Designing a nanobody against the UPF0201 protein ENI50_01985

The target is the UPF0201 protein ENI50_01985 from Euryarchaeota, or possibly one domain of it: MFSMRVKTRVYPTESEEKVKRALKNIFDIEFKMENDYIIGESEKIENLDILKEKLKNQAIRDSARSIFLKNLVEKKLKFNLNKQAAFVGVVNFLEESKLGVIEVEIESDNVMKIVDLIAPSTLQNEHF

The starting binder is a nanobody: QVQLQESGGGLVQAGGSLKLSCTASGLTFSFYIMGWFRQIARKKREFVASIGVIDPKINYLDSVKGRFIISRDDAKNTLYLQMNSLKPEDTAVYYCAAGGVLKPGSGVEDYDYWGQGTQVTVSS

This is the structural model for those sequences.
Amino acid sequence: MFSMRVKTRVYPTESEEKVKRALKNIFDIEFKMENDYIIGESEKIENLDILKEKLKNQAIRDSARSIFLKNLVEKKLKFNLNKQAAFVGVVNFLEESKLGVIEVEIESDNVMKIVDLIAPSTLQNEHF
Amino acid sequence: QVQLQESGGGLVQAGGSLKLSCTASGLTFSFYIMGWFRQIARKKREFVASIGVIDPKINYLDSVKGRFIISRDDAKNTLYLQMNSLKPEDTAVYYCAAGGVLKPGSGVEDYDYWGQGTQVTVSS
Repeated sequence: MFSMRVKTRVYPTESEEKVKRALKNIFDIEFKMENDYIIGESEKIENLDILKEKLKNQAIRDSARSIFLKNLVEKKLKFNLNKQAAFVGVVNFLEESKLGVIEVEIESDNVMKIVDLIAPSTLQNEHF
Repeated sequence: QVQLQESGGGLVQAGGSLKLSCTASGLTFSFYIMGWFRQIARKKREFVASIGVIDPKINYLDSVKGRFIISRDDAKNTLYLQMNSLKPEDTAVYYCAAGGVLKPGSGVEDYDYWGQGTQVTVSS
């Protein structure tokens, strides 16, 4: 149906509390420490609401949509977020960083509907 | 690729002033704690000042408080250190550094990107 997983590594010099805050700034779900990773999982689509609002408010919905469309495989959407940006409440996409990333995986029977929900095309919404 | 480049070092008389600059490429400045460190030959790099990102917390080495002023211009990806009332003991190579906000930012180990350094020499 719908599931999401959010995962990031906590490096030895990082504060676990600060890493959780970075995650909670973007995803309001429960997070647990497992080994040197913090992981959150949800089956509730409404737990994407913060991400959706930030993409809108940062005026990056079209660029996010482009990234999402390039990263769809079957029923899965995978993307990475800048961990430092998340701590300051900003959504910023990147492939990798020596400082680590936030890994996001979404699976849905209709994953394209999820993309349309969180990153609708702004060109379609202006005028007909 | 991240690059940090310092400038503004030189020779100055005791009691004088210098302003250091550090420009960055390959990173978005507003996501990082920025700092200045200094190194005297055969000693460890010493923390001088740091400036945070949100409502920025500024920290100084006690011996430079009131004499040095750290600032940042995120639109220009530039970090500054205004150094006033310079003393001979301030003579060192000064390094610009950038570190993840998820770390304390007070020690060398908290910074992941470093410039090549600029020499500051204060003559008596």

Residues are numbered sequentially along each chain, without an antibody numbering scheme. The site includes two helical stretches of the target, one carrying K18 and V19 and the other K83 to V88, along with neighbouring loops. The binder's CDR3 lies against both stretches and reaches target K98 and L99, while CDR1 and CDR2 gather near target V88. All structures and outcomes here are computed predictions, and none is measured.

We begin in CDR3 with L102Q, which, per the model, severely impairs recognition of the target. The leucine lies among target E14, K18, V19, K83 and F87, and its backbone hydrogen bonds to that of S15. The variant has no reliable pose, plausibly because a polar amide is costly to bury against V19 and F87. The starting design stays.

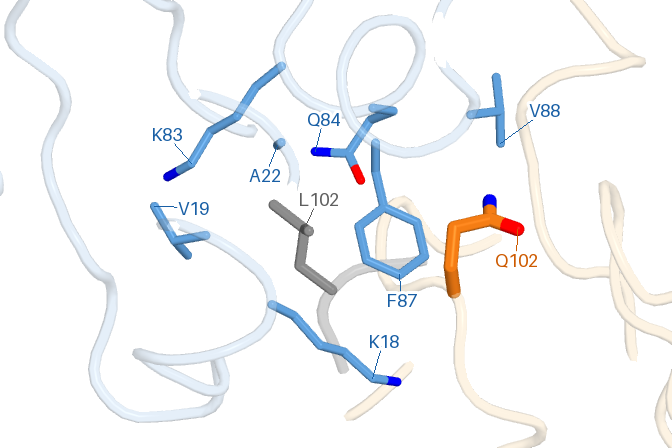
L102Q overlaid on the earlier pose near target K18, V19 and F87, with the old side chain gray, the new one orange and target residues blue. Only one of the repeated predictions is pictured each time, with dashes for its possible hydrogen bonds; the description keeps to bonds found in a majority of the models.

Following I54Y in CDR2, the complex shows essentially unchanged predicted binding. The isoleucine touches target V88, whereas the tyrosine rests against R21 and F87 and hydrogen bonds to R21. New contacts need not bring a net gain, and I54 is retained.

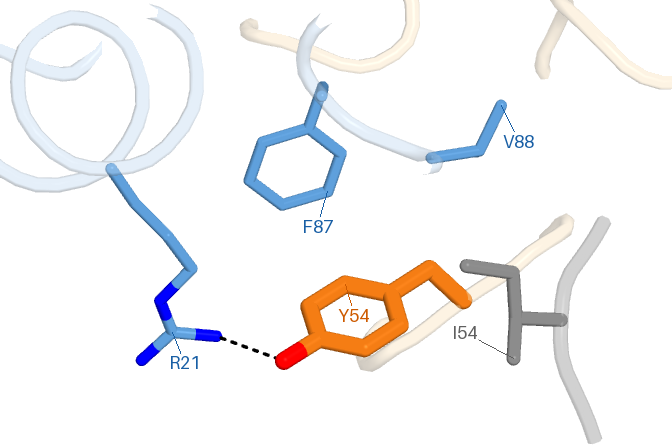
I54Y with target R21, F87 and V88.

With S30R in CDR1 and G100S in CDR3, predicted binding improves. Binder residue 30 only grazes the target in either form. The glycine hardly reaches target Q84, but the serine sits against it and forms a hydrogen bond, while binder V101 loses its backbone bond to Q84. The serine is the more visible explanation, although neither replacement is tested alone. Both enter the best design so far.

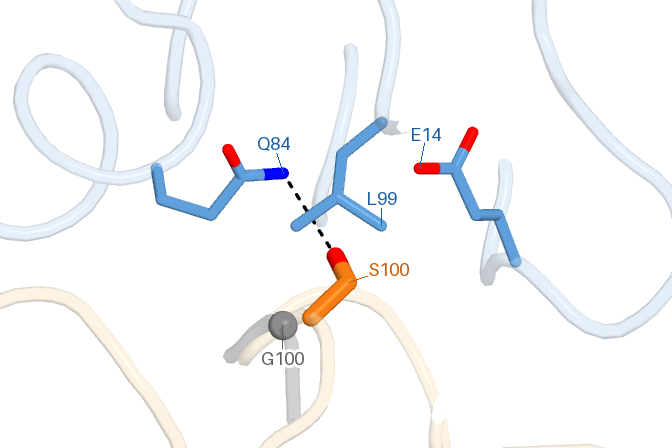
G100S with target E14, Q84 and L99.

Making K103R and Y113K together in CDR3 probably leaves recognition intact. The arginine keeps the lysine's contacts with target T13 and E14 and shows hydrogen bonds to T13 and, through its backbone, K18. However, residue 113 leaves target K98, binder D112 releases K98 and L99, and binder F31 loses N92. Gains and losses may cancel, and neither replacement is kept.

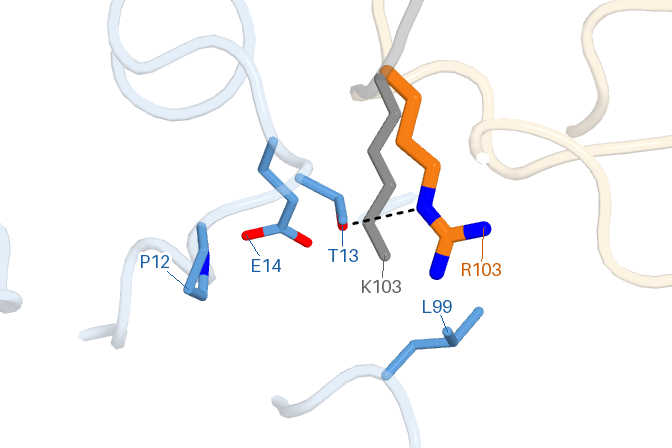
K103R with target P12, T13, E14 and L99.

Following V101D and K103L, the modelled complex shows greatly impaired binding. Binder V101 normally lies against target Q84 and F87, and K103 against T13 and E14, but the variant has no dependable placement. A carboxylate beside an aromatic face could be unfavorable, as could losing a positive charge near E14. We cannot separate the two, and both are dropped.

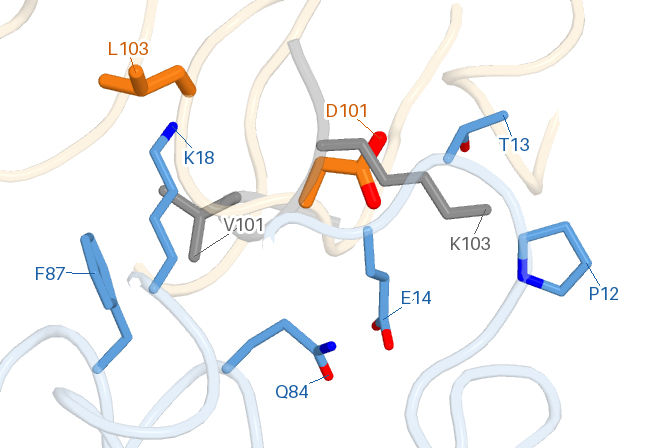
V101D and K103L overlaid on the earlier pose near target E14, Q84 and F87.

Predicted binding after S100R deteriorates sharply. The serine hydrogen bonds to target Q84, while with arginine the model cannot place the binder confidently. A long, charged side chain probably does not fit this space, so the serine stays.

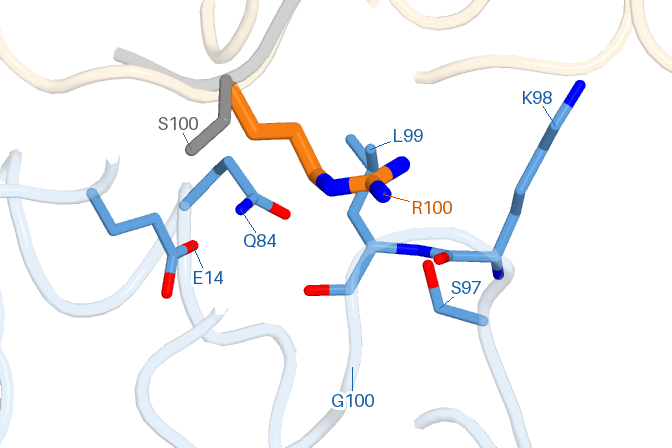
S100R overlaid on the earlier pose near target E14, Q84 and L99.

Per the model, F31H in CDR1 combined with V101I severely weakens recognition. Binder F31 covers target Q84, A85, V88, V90 and N92, a patch with a nonpolar centre, and V101 adjoins F87. No trustworthy pose remains. Histidine may be too polar or isoleucine too bulky, and the pair is discarded without telling us which.

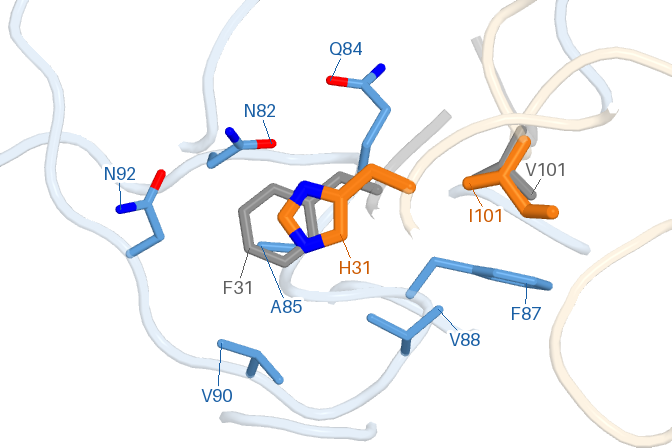
F31H and V101I with target Q84, A85, F87, V88 and V90.

Following F31K alone, the complex shows far poorer predicted binding, again without a convincing pose. This variant isolates position 31. Lysine removes the flat ring and would bring a charge to target A85, V88 and V90, which offer it little compensation. F31 stays.

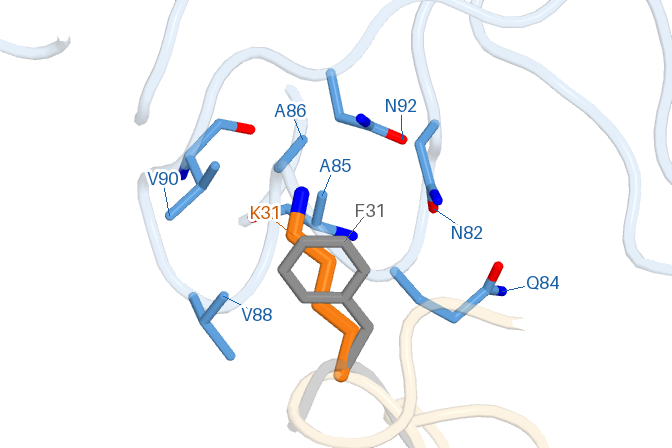
F31K overlaid on the earlier pose near target A85, V88 and V90.

With G99V and V108P in CDR3, predicted binding remains comparable. Neither position contacts the target steadily, before or after. Small shifts occur elsewhere, as binder P104 meets target S15 while binder V53 and K103 leave V88 and E14, respectively. The pair is not carried forward.

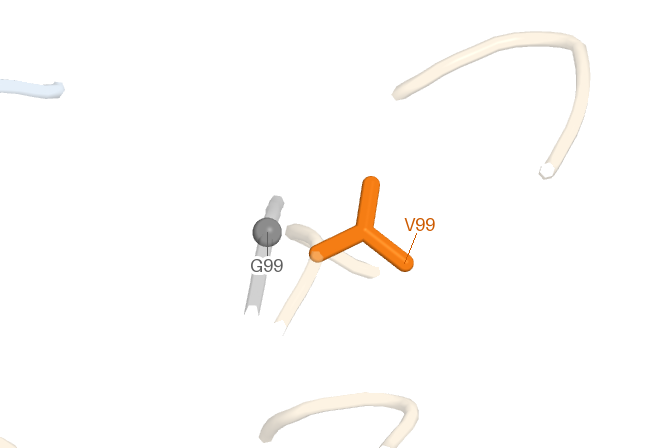
G99V, with no target residue close enough to be drawn.

According to the model, Y32F in CDR1 enhances recognition. The tyrosine touches target Q84 and L99, and the phenylalanine only L99. The contact changes alone do not explain the gain, although removing a hydroxyl may make it easier to bury the side chain beside a leucine. F32 joins the best design so far.

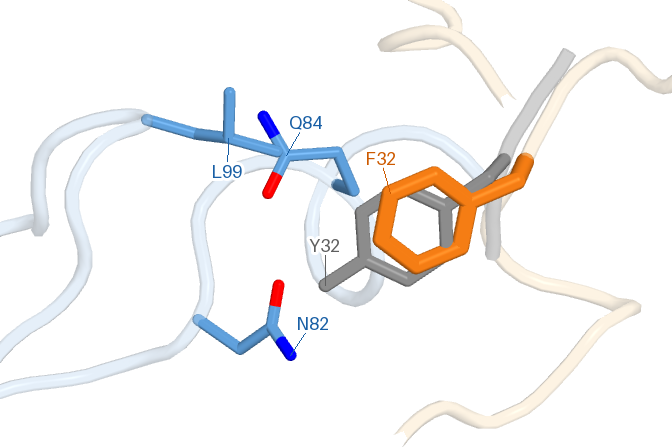
Y32F with target N82, Q84 and L99.

Following S100Q, the complex shows impaired predicted binding. The glutamine gives up the serine's hydrogen bond to target Q84 and lies against L99 instead. Binder L102 gains Q84, but binder F31 loses it, F32 loses L99 and K103 loses E14. As with arginine, extra length seems to be the problem, so S100 remains.

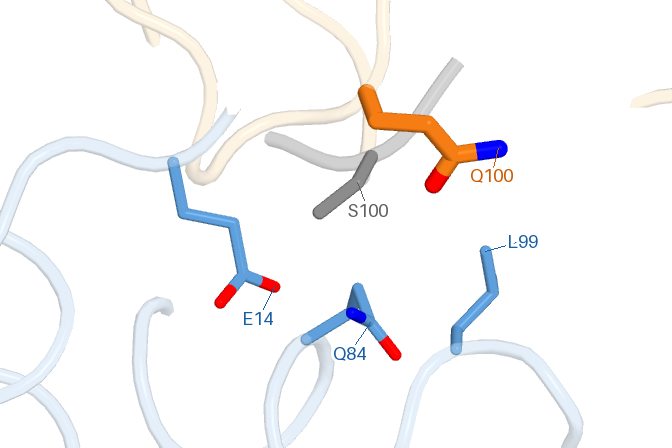
S100Q with target E14, Q84 and L99.

Predicted binding after F32L is about the same. The leucine only brushes target Q84 and L99, but binder Y113 now reaches L99 and binder D110 hydrogen bonds to T13. Binder V53 loses V88, and K103 loses a backbone bond to K18. An aromatic ring appears optional at position 32, although F32 is kept.

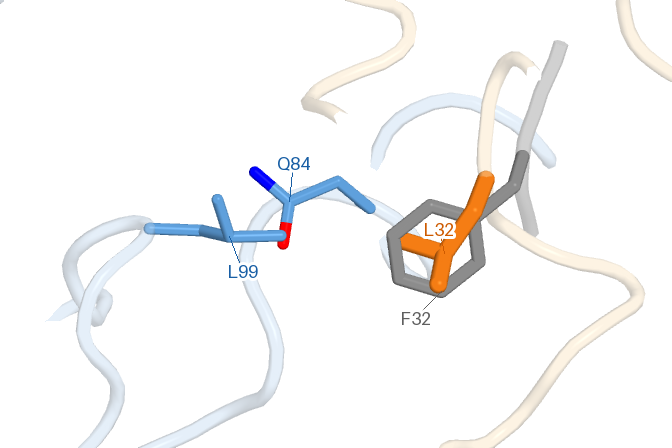
F32L with target Q84 and L99.

Per the model, L102F enhances recognition. The phenylalanine preserves the leucine's contacts, including the backbone bond to target S15, and extends to A22 and Q84. It probably fills the pocket between the helical stretches more completely. Its neighbours also adjust: binder V53 reaches F87, S100 gains a hydrogen bond to E14 while packing less against Q84, V101 moves its backbone bond from K18 to Q84, and K103 leaves T13. This becomes the best design so far.

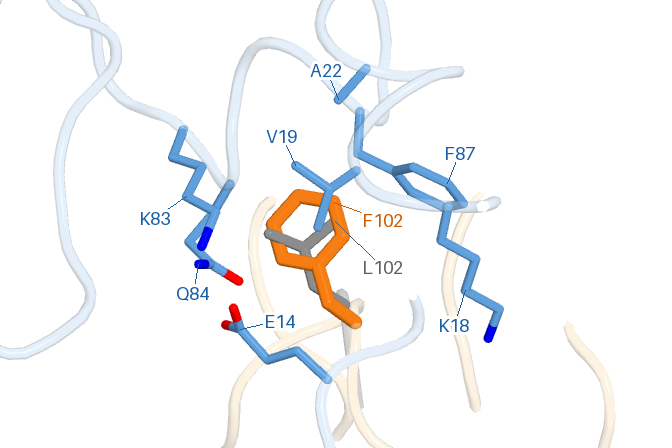
L102F with target K18, V19, A22, Q84 and F87.

Following F102V, the modelled complex shows drastically impaired binding, with no credible pose. Valine is nonpolar but short, and probably cannot reach across the pocket lined by target V19, A22 and F87. Hydrophobicity without enough size seems insufficient, and F102 stays.

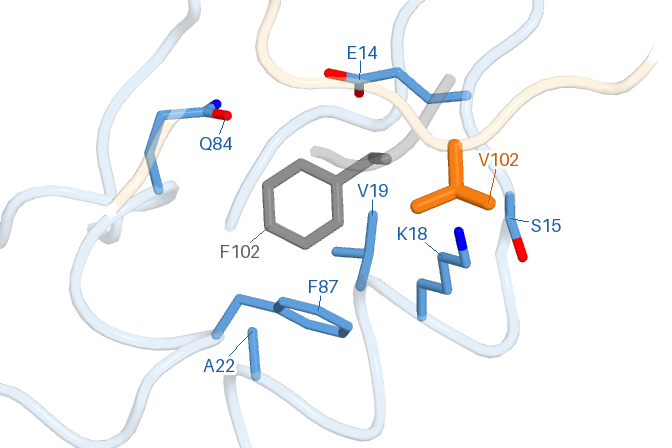
F102V overlaid on the earlier pose near target V19, A22 and F87.

Predicted binding after D112A in CDR3 remains comparable. The aspartate touches target L99 and makes a backbone hydrogen bond to K98, whereas the alanine simply rests against both. Binder S100 gains L99 and loses its bond to Q84. The negative charge seems dispensable despite the nearby lysine, but with no gain D112 is retained.

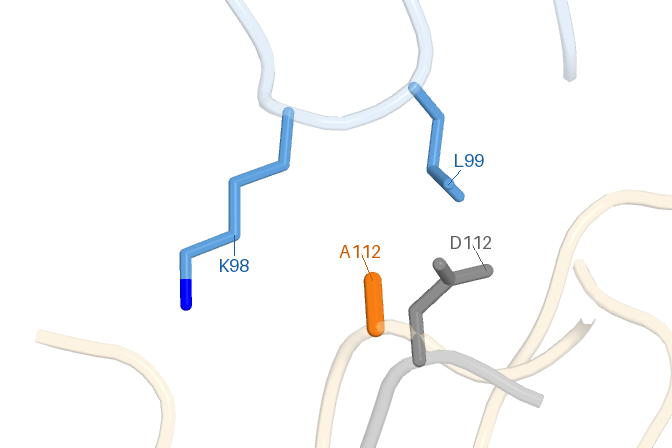
D112A with target K98 and L99.

According to the model, F31L greatly weakens recognition. The leucine still touches target A85 and V88, but loses V90 and trades packing on Q84 for a backbone hydrogen bond. Binder S100 and V101 lose their bonds to Q84, and V53 leaves V88. Added contacts from binder F32 to Q84 and D112 to K98 do not compensate. The breadth of the ring apparently matters as well as its nonpolar character, so F31 stays.

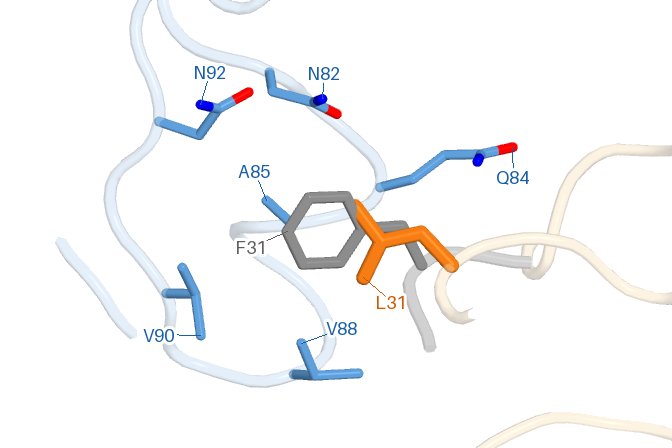
F31L with target Q84, A85, V88 and V90.

Following V53I in CDR2 and F102G, the complex shows much poorer predicted binding and cannot be placed reliably. Binder V53 normally touches target F87 and V88, and glycine at 102 would leave the pocket empty. The valine result at 102 makes the glycine the likelier cause, but V53I is never tested alone. Neither is kept.

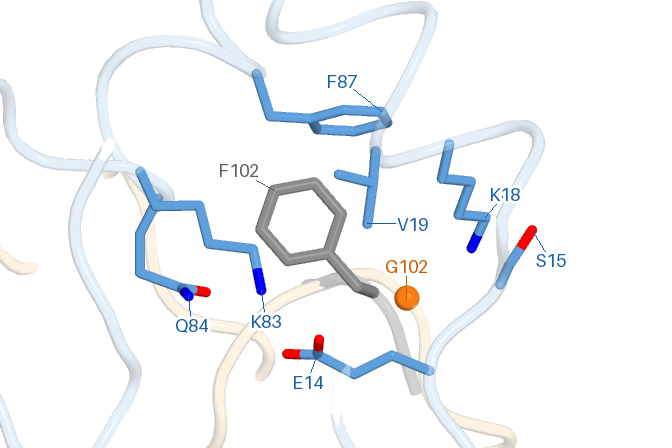
F102G overlaid on the earlier pose near target K18, V19 and F87.

The best design overall carries S30R, Y32F, G100S and L102F. It has a confidently modelled interface and is predicted to bind far better than the start: QVQLQESGGGLVQAGGSLKLSCTASGLTFRFFIMGWFRQIARKKREFVASIGVIDPKINYLDSVKGRFIISRDDAKNTLYLQMNSLKPEDTAVYYCAAGSVFKPGSGVEDYDYWGQGTQVTVSS

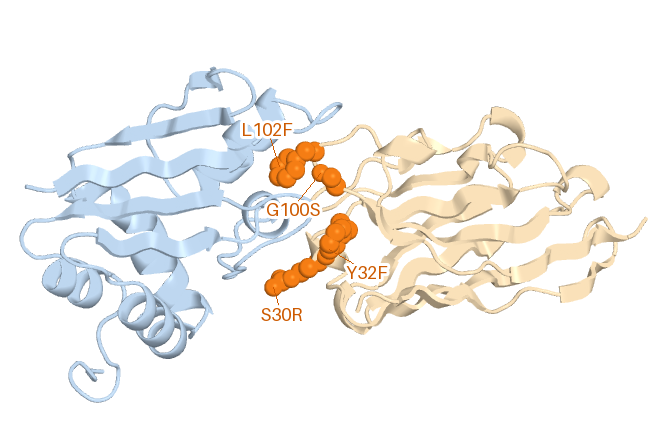
The final complex, with the target pale blue, the binder pale orange and the side chains that differ from the start as orange spheres.

For this target, the predictions favor two large nonpolar anchors on the binder. Position 102 does best with phenylalanine in the pocket around target V19, A22 and F87, with its backbone bonded to S15. Position 31 favors phenylalanine across target A85, V88 and V90, where even leucine falls well short. Position 100 suits a small polar residue such as serine beside target Q84 and E14, and position 32 a nonpolar one near L99. Valine at 101 is the cautious choice, since both alternatives fare badly, though only in combination with other replacements. Binder positions 54 and 112 look more tolerant, and extra hydrogen bonds around the rim bring no clear benefit. The predictions argue against shrinking either anchor, making it polar or charged, or placing a long side chain at 100.